The target is 3-deoxy-D-manno-octulosonic acid kinase from Pasteurellaceae, possibly just one domain of it.

Target sequence: MTALLQTQKLAGETWQQIGRLIRQLHDLQICHTDLNAHNILVQHTEAKQKCWLLDFDKCGEKSGNFWKAENLTRLHRSFVKETKRMKIQFTEQNWAELMSGYHQNFNKKDK

Starting nanobody, numbered sequentially along the chain: QVQLVESGGGLVQAGGSLRLSCAASGSIGSIDIMGWYRQAPGKQRDFLAVIFSSGGTRYADSVKGRFTISRDNAKNTAYLQMNSLKVEDTAVYYCAALIRGEYYNTYWGQGTQVTVSS

A model of the two together, with the target as the first chain:
Amino acid sequence: MTALLQTQKLAGETWQQIGRLIRQLHDLQICHTDLNAHNILVQHTEAKQKCWLLDFDKCGEKSGNFWKAENLTRLHRSFVKETKRMKIQFTEQNWAELMSGYHQNFNKKDK
Amino acid sequence: QVQLVESGGGLVQAGGSLRLSCAASGSIGSIDIMGWYRQAPGKQRDFLAVIFSSGGTRYADSVKGRFTISRDNAKNTAYLQMNSLKVEDTAVYYCAALIRGEYYNTYWGQGTQVTVSS
Repeated sequence: MTALLQTQKLAGETWQQIGRLIRQLHDLQICHTDLNAHNILVQHTEAKQKCWLLDFDKCGEKSGNFWKAENLTRLHRSFVKETKRMKIQFTEQNWAELMSGYHQNFNKKDK
Repeated sequence: QVQLVESGGGLVQAGGSLRLSCAASGSIGSIDIMGWYRQAPGKQRDFLAVIFSSGGTRYADSVKGRFTISRDNAKNTAYLQMNSLKVEDTAVYYCAALIRGEYYNTYWGQGTQVTVSS
């Protein structure tokens, strides 16, 4: 993800999809203990960008909800750090879009 | 559309064993995560076990050593082998999956009842 962001901005919808990915992990009580900008892949398709997570060996179960906010804070710091270090195209608007996707309510009755 | 269907539940005596299956069907991409959860009446849904596409597994402490999760990628099926069952294992057991490219919804099965009698 970071290499792509050095040369491109991602659409707001893609940031929202990243938020949805993280929310689905958290809803399953799965914590990625090394959640950072480098562990998210974004792939261009003809019609849409798709995202997924790398390094599931760093995932584990956690109970409760307290760790979820800390997991997101770690990711946010990673994006801010890489803006300075690798000059990635990331702004606080993009973080707001990600958080919008994370908090978006989807109907679980669609199955 | 993806559907998850659990099977293998039923009534068993304490100390006994059951094997649950969760079959995923429909137009399925890669399944990154399959997991087992349970919910007893009046309680929150509890995590039991998860298996990743890499084959890595994680277990809740309450079932570690008694339950084993596995998957057959050719059949898009996850299994939960439950040994040394106790009365407190009585619950509805649910399968969940995270499917690559379909991150808008976590897919859940309808559940299968497991009842352990003394």

All structures and binding effects here are computational predictions, with no experimental measurements behind them.

## Step 1: L98T/E102L

L98T/E102L, both in CDR3, made the nanobody a much poorer predicted binder. L98 had packed against target Q24, which E102 only grazed. The variant could not be placed reliably on the target, so neither mutation can be singled out.

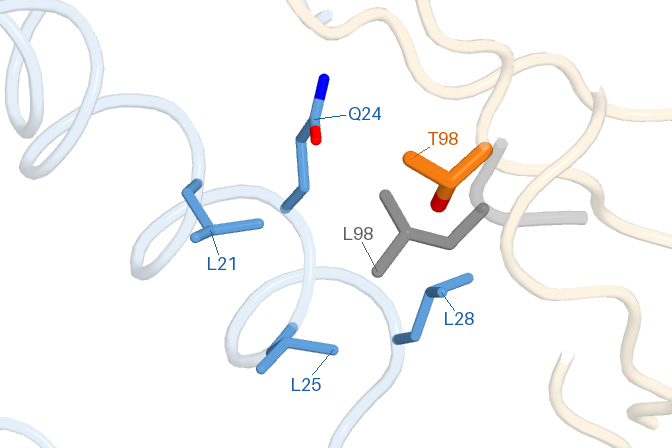
L98T near target L21, Q24, L25 and L28, with the old side chain gray, the new one orange and target residues blue. In every panel, a dashed line is a polar contact in that particular model; only those that persist from model to model count as bonds in the text.

## Step 2: R58K/Y103G

R58K/Y103G gave a comparable predicted binder, and the starting design was kept. In CDR2, R58 had hydrogen-bonded to the backbone of target D57 and C59, whereas lysine kept only the packing on target G60. In CDR3, glycine gave up Y103's hold on target L21 and C51. Binder T106 gained packing on target Q24, but the contacts do not explain why the losses cost so little.

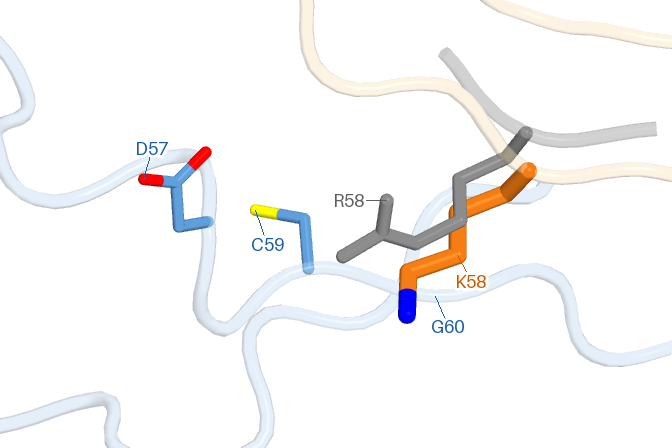
R58K beside target D57, C59 and G60.

## Step 3: G56S/N105T

G56S/N105T produced a better predicted binder and became the best design so far. Serine gave CDR2 a hydroxyl that hydrogen-bonded to target D57, where glycine had made no lasting contact. Position 105 in CDR3 stayed peripheral, but neighboring T106 gained backbone and side-chain hydrogen bonds to target Q24. Either mutation, or both, could have been responsible for the gain.

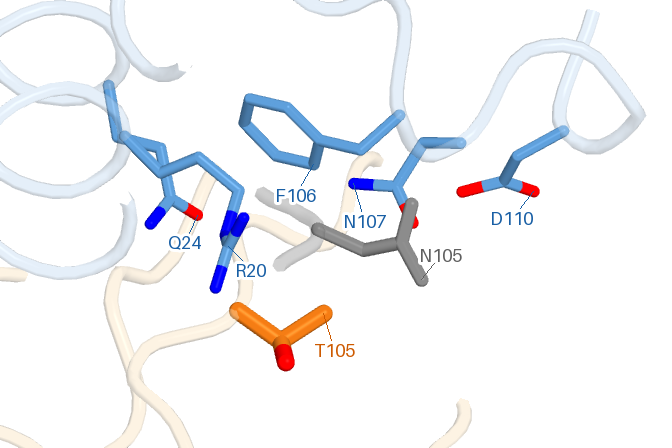
N105T near target R20, Q24, F106, N107 and D110.

## Step 4: R100Y/G101P

R100Y/G101P was a poorer predicted binder than the step 3 design. CDR3 position 100 moved from target W52 to K50, while proline only brushed target K48. The nanobody shifted, losing its S54 hydrogen bond to target D57 and its Y103 packing on target Q17. Proline's restricted backbone may have reshaped the loop.

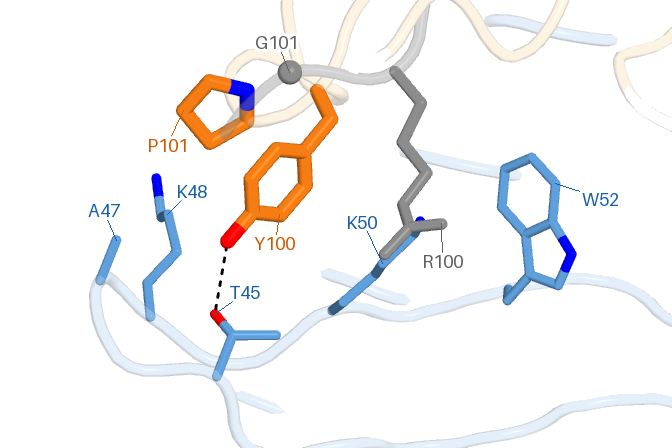
R100Y/G101P near target K48, K50 and W52.

## Step 5: S54Y/R100I

With S54Y/R100I, the result was a poorer predicted binder. Isoleucine in CDR3 packed on target W52 as arginine had. In CDR2, tyrosine lost the serine's hydrogen bond to target D57, and binder S56 lost its own too. A bulky ring may not fit where small hydroxyls meet this carboxylate.

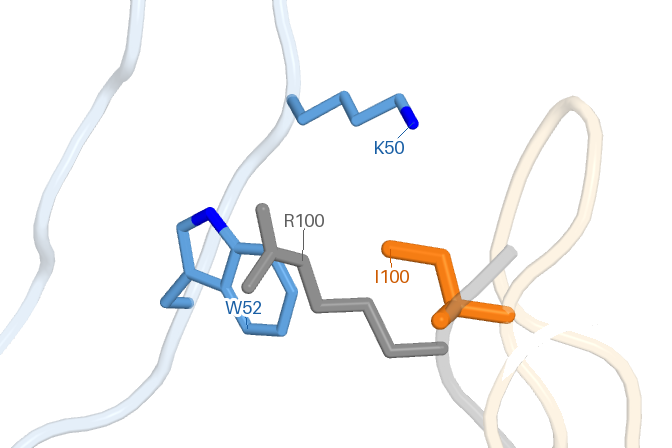
R100I beside target K50 and W52.

## Step 6: R100K/T105S

The CDR3 pair R100K/T105S yielded a poorer predicted binder. Lysine kept the packing on target W52 and added a hydrogen bond to the target C51 backbone, while serine, like threonine, hardly reached target Q24. These contacts do not account for the decline.

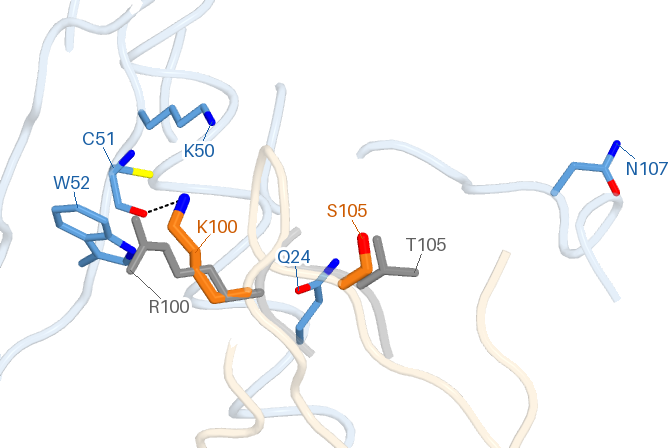
R100K/T105S with target Q24, K50, C51, W52 and N107.

## Step 7: R58E

R58E alone made a poorer predicted binder. Glutamate still lay against target G60 but could not donate hydrogen bonds to the backbone of target D57 and C59. Binder S54 and S56 also let go of target D57. A negative charge near that aspartate probably disturbed the CDR2 network, which fits the tolerance of lysine in step 2.

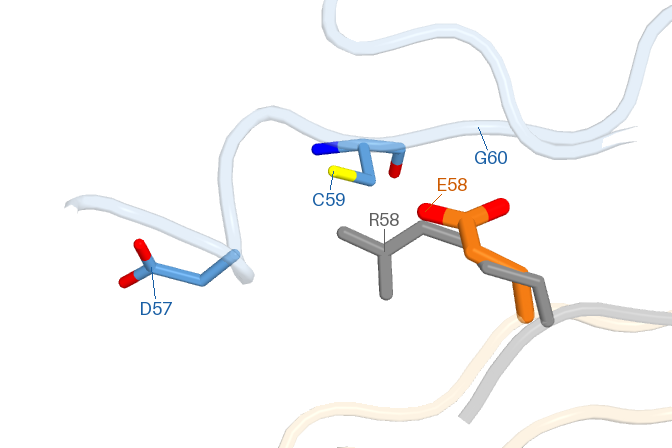
R58E beside target D57, C59 and G60.

## Step 8: V50I/Y104F

V50I/Y104F led to a much poorer predicted binder. V50 in CDR2 had only skimmed target I30, while Y104 in CDR3 had packed on target L21 and W52 and bonded to target Q24 through its backbone. No dependable binding position emerged, leaving open whether the added methyl group or the missing hydroxyl mattered.

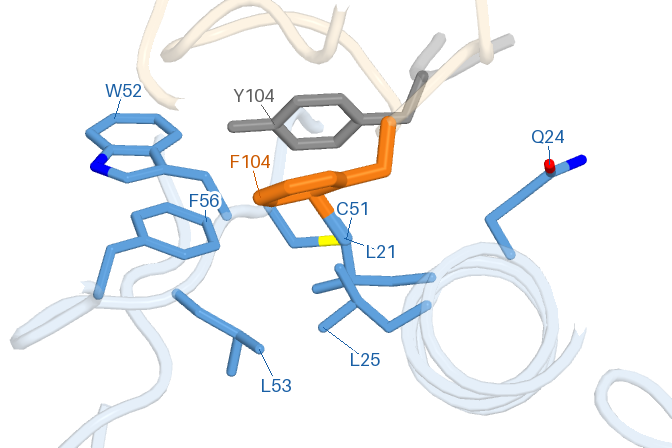
Y104F among target L21, Q24, L25, W52 and F56.

## Step 9: R58M/T105H

A poorer predicted binder came from R58M/T105H. Methionine spread over target I30, C59, G60 and E61 but lacked arginine's hydrogen bonds, and histidine stayed at the interface's edge. The bonds from binder S54 to target D57 and from the binder T106 backbone to target Q24 also went. The extra packing apparently did not repay the polar losses.

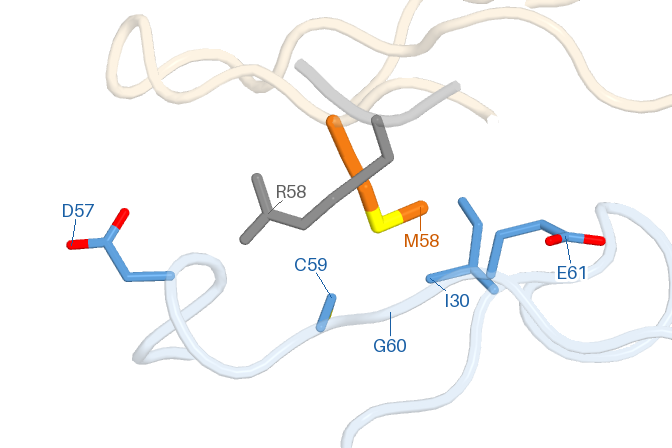
R58M with target I30, D57, C59, G60 and E61.

## Step 10: A96I

A96I, at the base of CDR3, gave a much poorer predicted binder. Isoleucine made no more contact with target L28 than the glancing one alanine had, and binder T106 lost its hydrogen bonds to target Q24. A side chain this large may have displaced the other end of the loop.

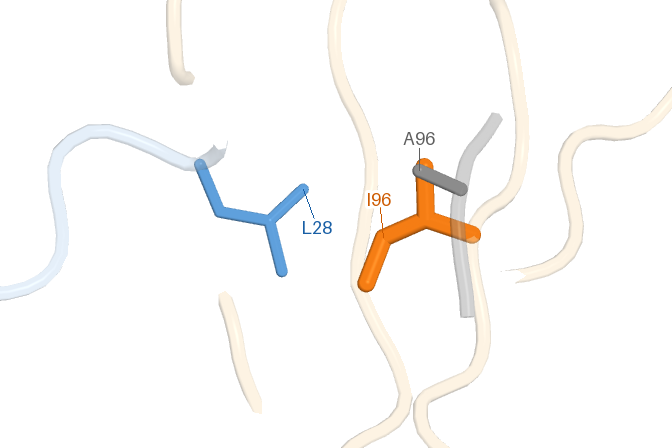
A96I next to target L28.

## Step 11: R58W/Y104D

R58W/Y104D turned the best design so far into a much poorer predicted binder, with no trustworthy placement on the target. It removed the CDR2 arginine that bonded to the target backbone and put a carboxylate where the CDR3 tyrosine had covered target L21 and W52. Either mutation could plausibly have been costly.

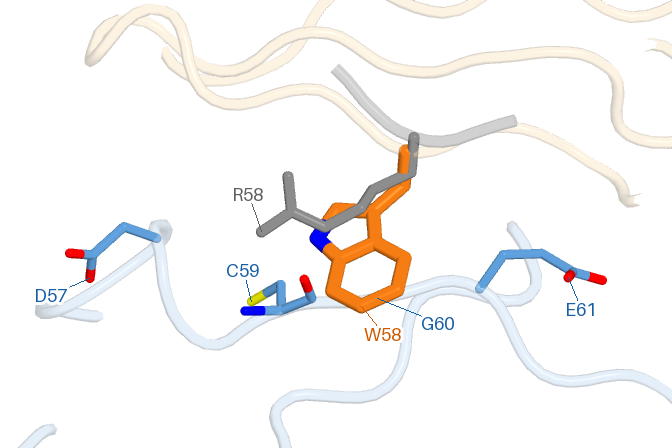
R58W near target D57, C59, G60 and E61.

## Step 12: Y103S/T106F

The variant with Y103S/T106F in CDR3 was a poorer predicted binder. Serine lost tyrosine's packing on target Q17. Phenylalanine lay across target Q24, L25, L28 and I30, but threonine's hydrogen bonds to Q24 disappeared. The nanobody moved, also breaking the bonds from its Y104 to target Q24 and its R58 to target D57. Broader hydrophobic contact seemingly could not compensate.

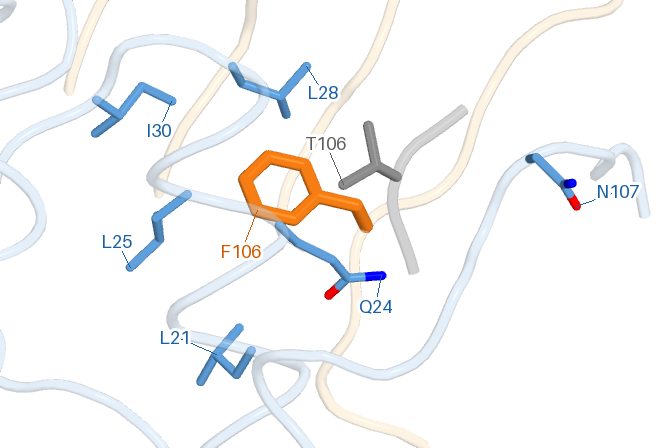
T106F among target L21, Q24, L25, L28 and I30.

## Step 13: V50L/Y104M

V50L/Y104M resulted in a poorer predicted binder. Leucine brought CDR2 into proper contact with target I30, and methionine kept the CDR3 packing on target L21 and W52. However, the backbone hydrogen bond from position 104 to target Q24 was lost, perhaps because tyrosine had positioned the loop more precisely.

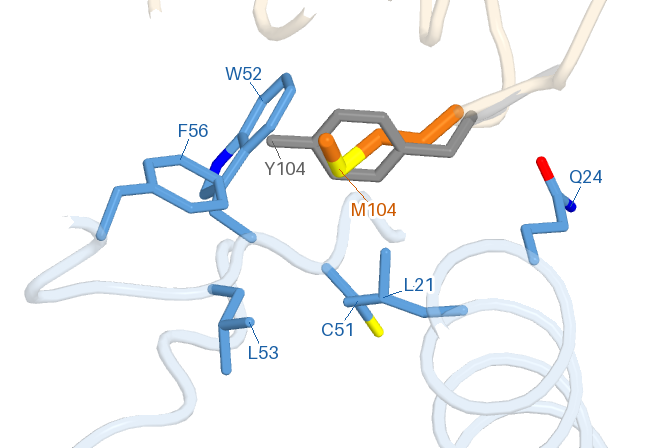
Y104M near target L21, Q24, W52, L53 and F56.

## Step 14: R100N/Y103I

R100N/Y103I was a better predicted binder and replaced the step 3 design as the best so far. Asparagine kept the packing on target W52 and hydrogen-bonded to the target C51 backbone, while isoleucine took over tyrosine's contact with target Q17.

Nearby, the binder G101 backbone bonded to target K50, binder Y104 bonded to the target L53 backbone, and S30 in CDR1 packed on target W52. Lysine had also reached C51 in step 6, so the gain more likely reflected the whole loop settling against this strand.

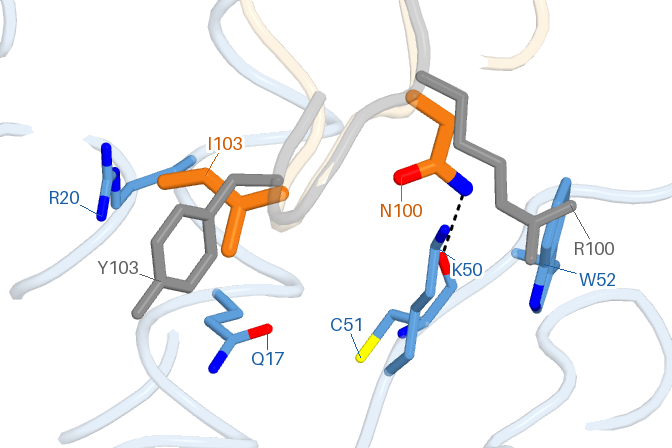
R100N/Y103I with target Q17, R20, K50, C51 and W52.

## Step 15: I33G/F52L

I33G/F52L made a much poorer predicted binder, whose position on the target was uncertain. I33 in CDR1 and F52 in CDR2 had both packed on target I30 and F56, with F52 also reaching target C59. Shrinking both probably left this hydrophobic patch poorly covered.

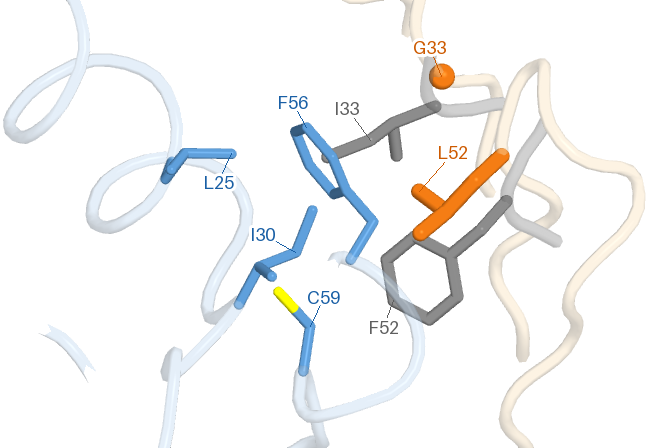
I33G/F52L near target L25, I30, F56 and C59.

## Step 16: A96V

A96V gave a better predicted binder and was carried forward. Valine packed on target L28, which alanine had scarcely reached, with no other contacts changing. Set against isoleucine in step 10, though on an earlier design, this suggests a small gap with room for valine and little more.

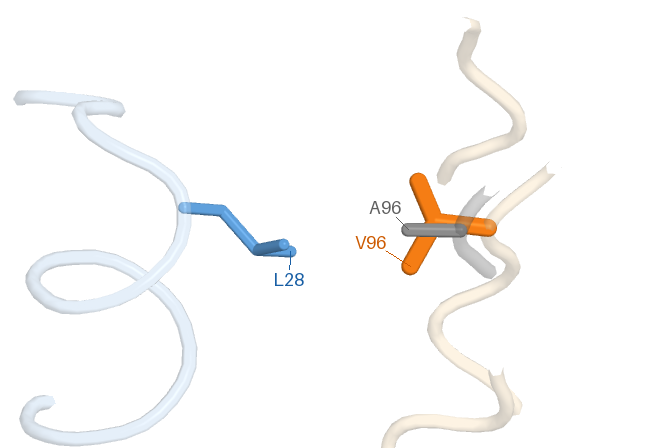
A96V next to target L28.

## Step 17: F52L/E102L

With F52L/E102L, the nanobody became a much poorer predicted binder, and no reliable complex was modelled. The mutations removed the CDR2 ring that lay on target I30, F56 and C59, along with a salt bridge that E102 in CDR3 now made to target K48. Each had appeared in another badly performing pair, but neither was tested alone.

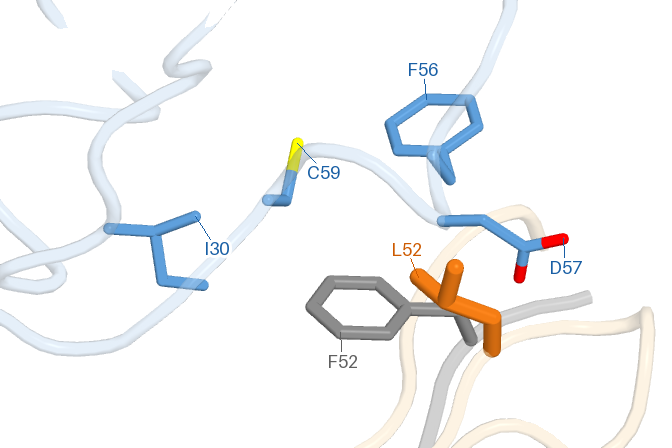
F52L, laid onto the earlier design's pose, near target I30, F56, D57 and C59.

## Step 18: L98F

L98F in CDR3 produced a much poorer predicted binder. Leucine had packed only on target Q24, whereas phenylalanine also reached target L21, L25, L28 and F56. Meanwhile, binder F52 lost target I30 and binder I103 lost target Q17. In this loop context, the ring may have wedged in at its neighbors' expense.

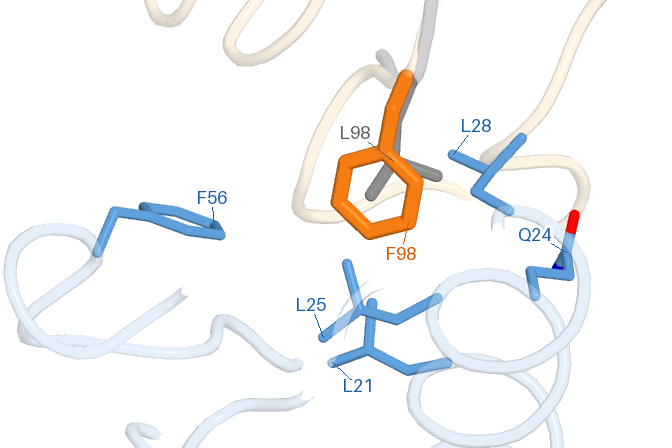
L98F among target L21, Q24, L25, L28 and F56.

## Step 19: L98F/I99D

L98F/I99D was a better predicted binder than the step 16 design, and both mutations were kept. This time phenylalanine packed only on target Q24 and L25. Binder N100 gained packing and a backbone hydrogen bond with target K50, although binder F52 again lost target I30.

Comparison with step 18 shows that I99D made the difference, yet neither residue at position 99 held a contact with the target. Aspartate probably acted indirectly, changing the shape of CDR3 so that the ring fitted.

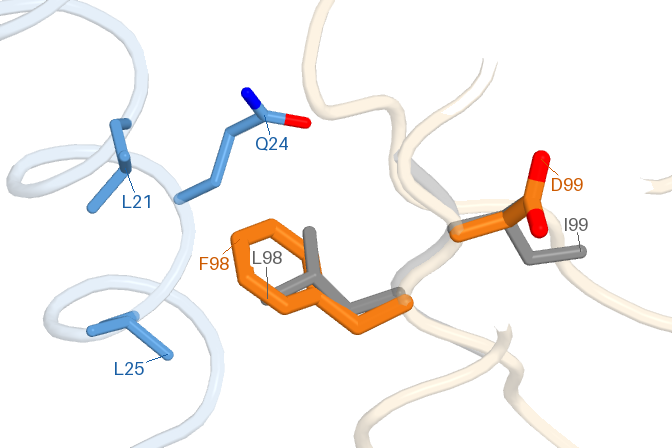
L98F/I99D near target L21, Q24 and L25.

## What this target wants

The best design overall carried G56S/A96V/L98F/I99D/R100N/Y103I/N105T. It was a much better predicted binder than the starting nanobody, with a confidently modelled interface.

Final sequence: QVQLVESGGGLVQAGGSLRLSCAASGSIGSIDIMGWYRQAPGKQRDFLAVIFSSGSTRYADSVKGRFTISRDNAKNTAYLQMNSLKVEDTAVYYCVAFDNGEIYTTYWGQGTQVTVSS

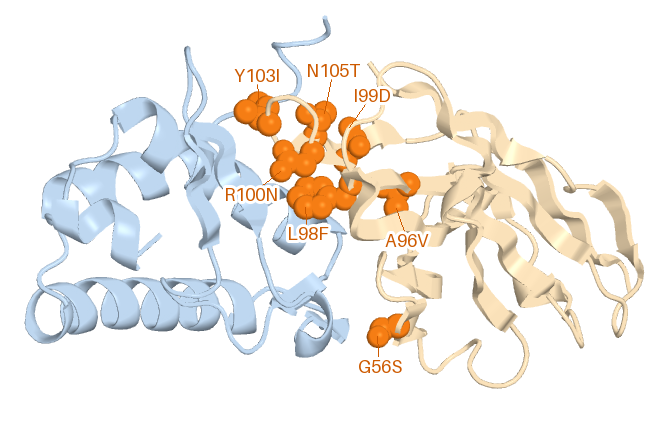
The whole final complex, with the target pale blue, the nanobody pale orange and side chains that differ from the start as orange spheres.

The predictions favor hydrophobic cover for target I30, F56 and C59, supplied by binder I33 and F52. Around target D57, they favor small hydroxyls at binder positions 54 and 56 and a positive hydrogen-bond donor, such as arginine, at 58.

Against the target helix bearing Q24 and L28, they favor valine at binder position 96, threonine at 106, and phenylalanine at 98 when paired with D99. Framework Y37 and W108 also met target L28. Along target K50 to L53, the favored CDR3 had N100, G101 and Y104 making hydrogen bonds, with I103 resting on target Q17. Many of these preferences rest on paired mutations.

The predictions argue against an acid at binder position 58, isoleucine at 96, L98F alone, and shrinking the hydrophobic anchors. They also repeatedly disfavored extra packing that came at the cost of hydrogen bonds to target Q24 or D57.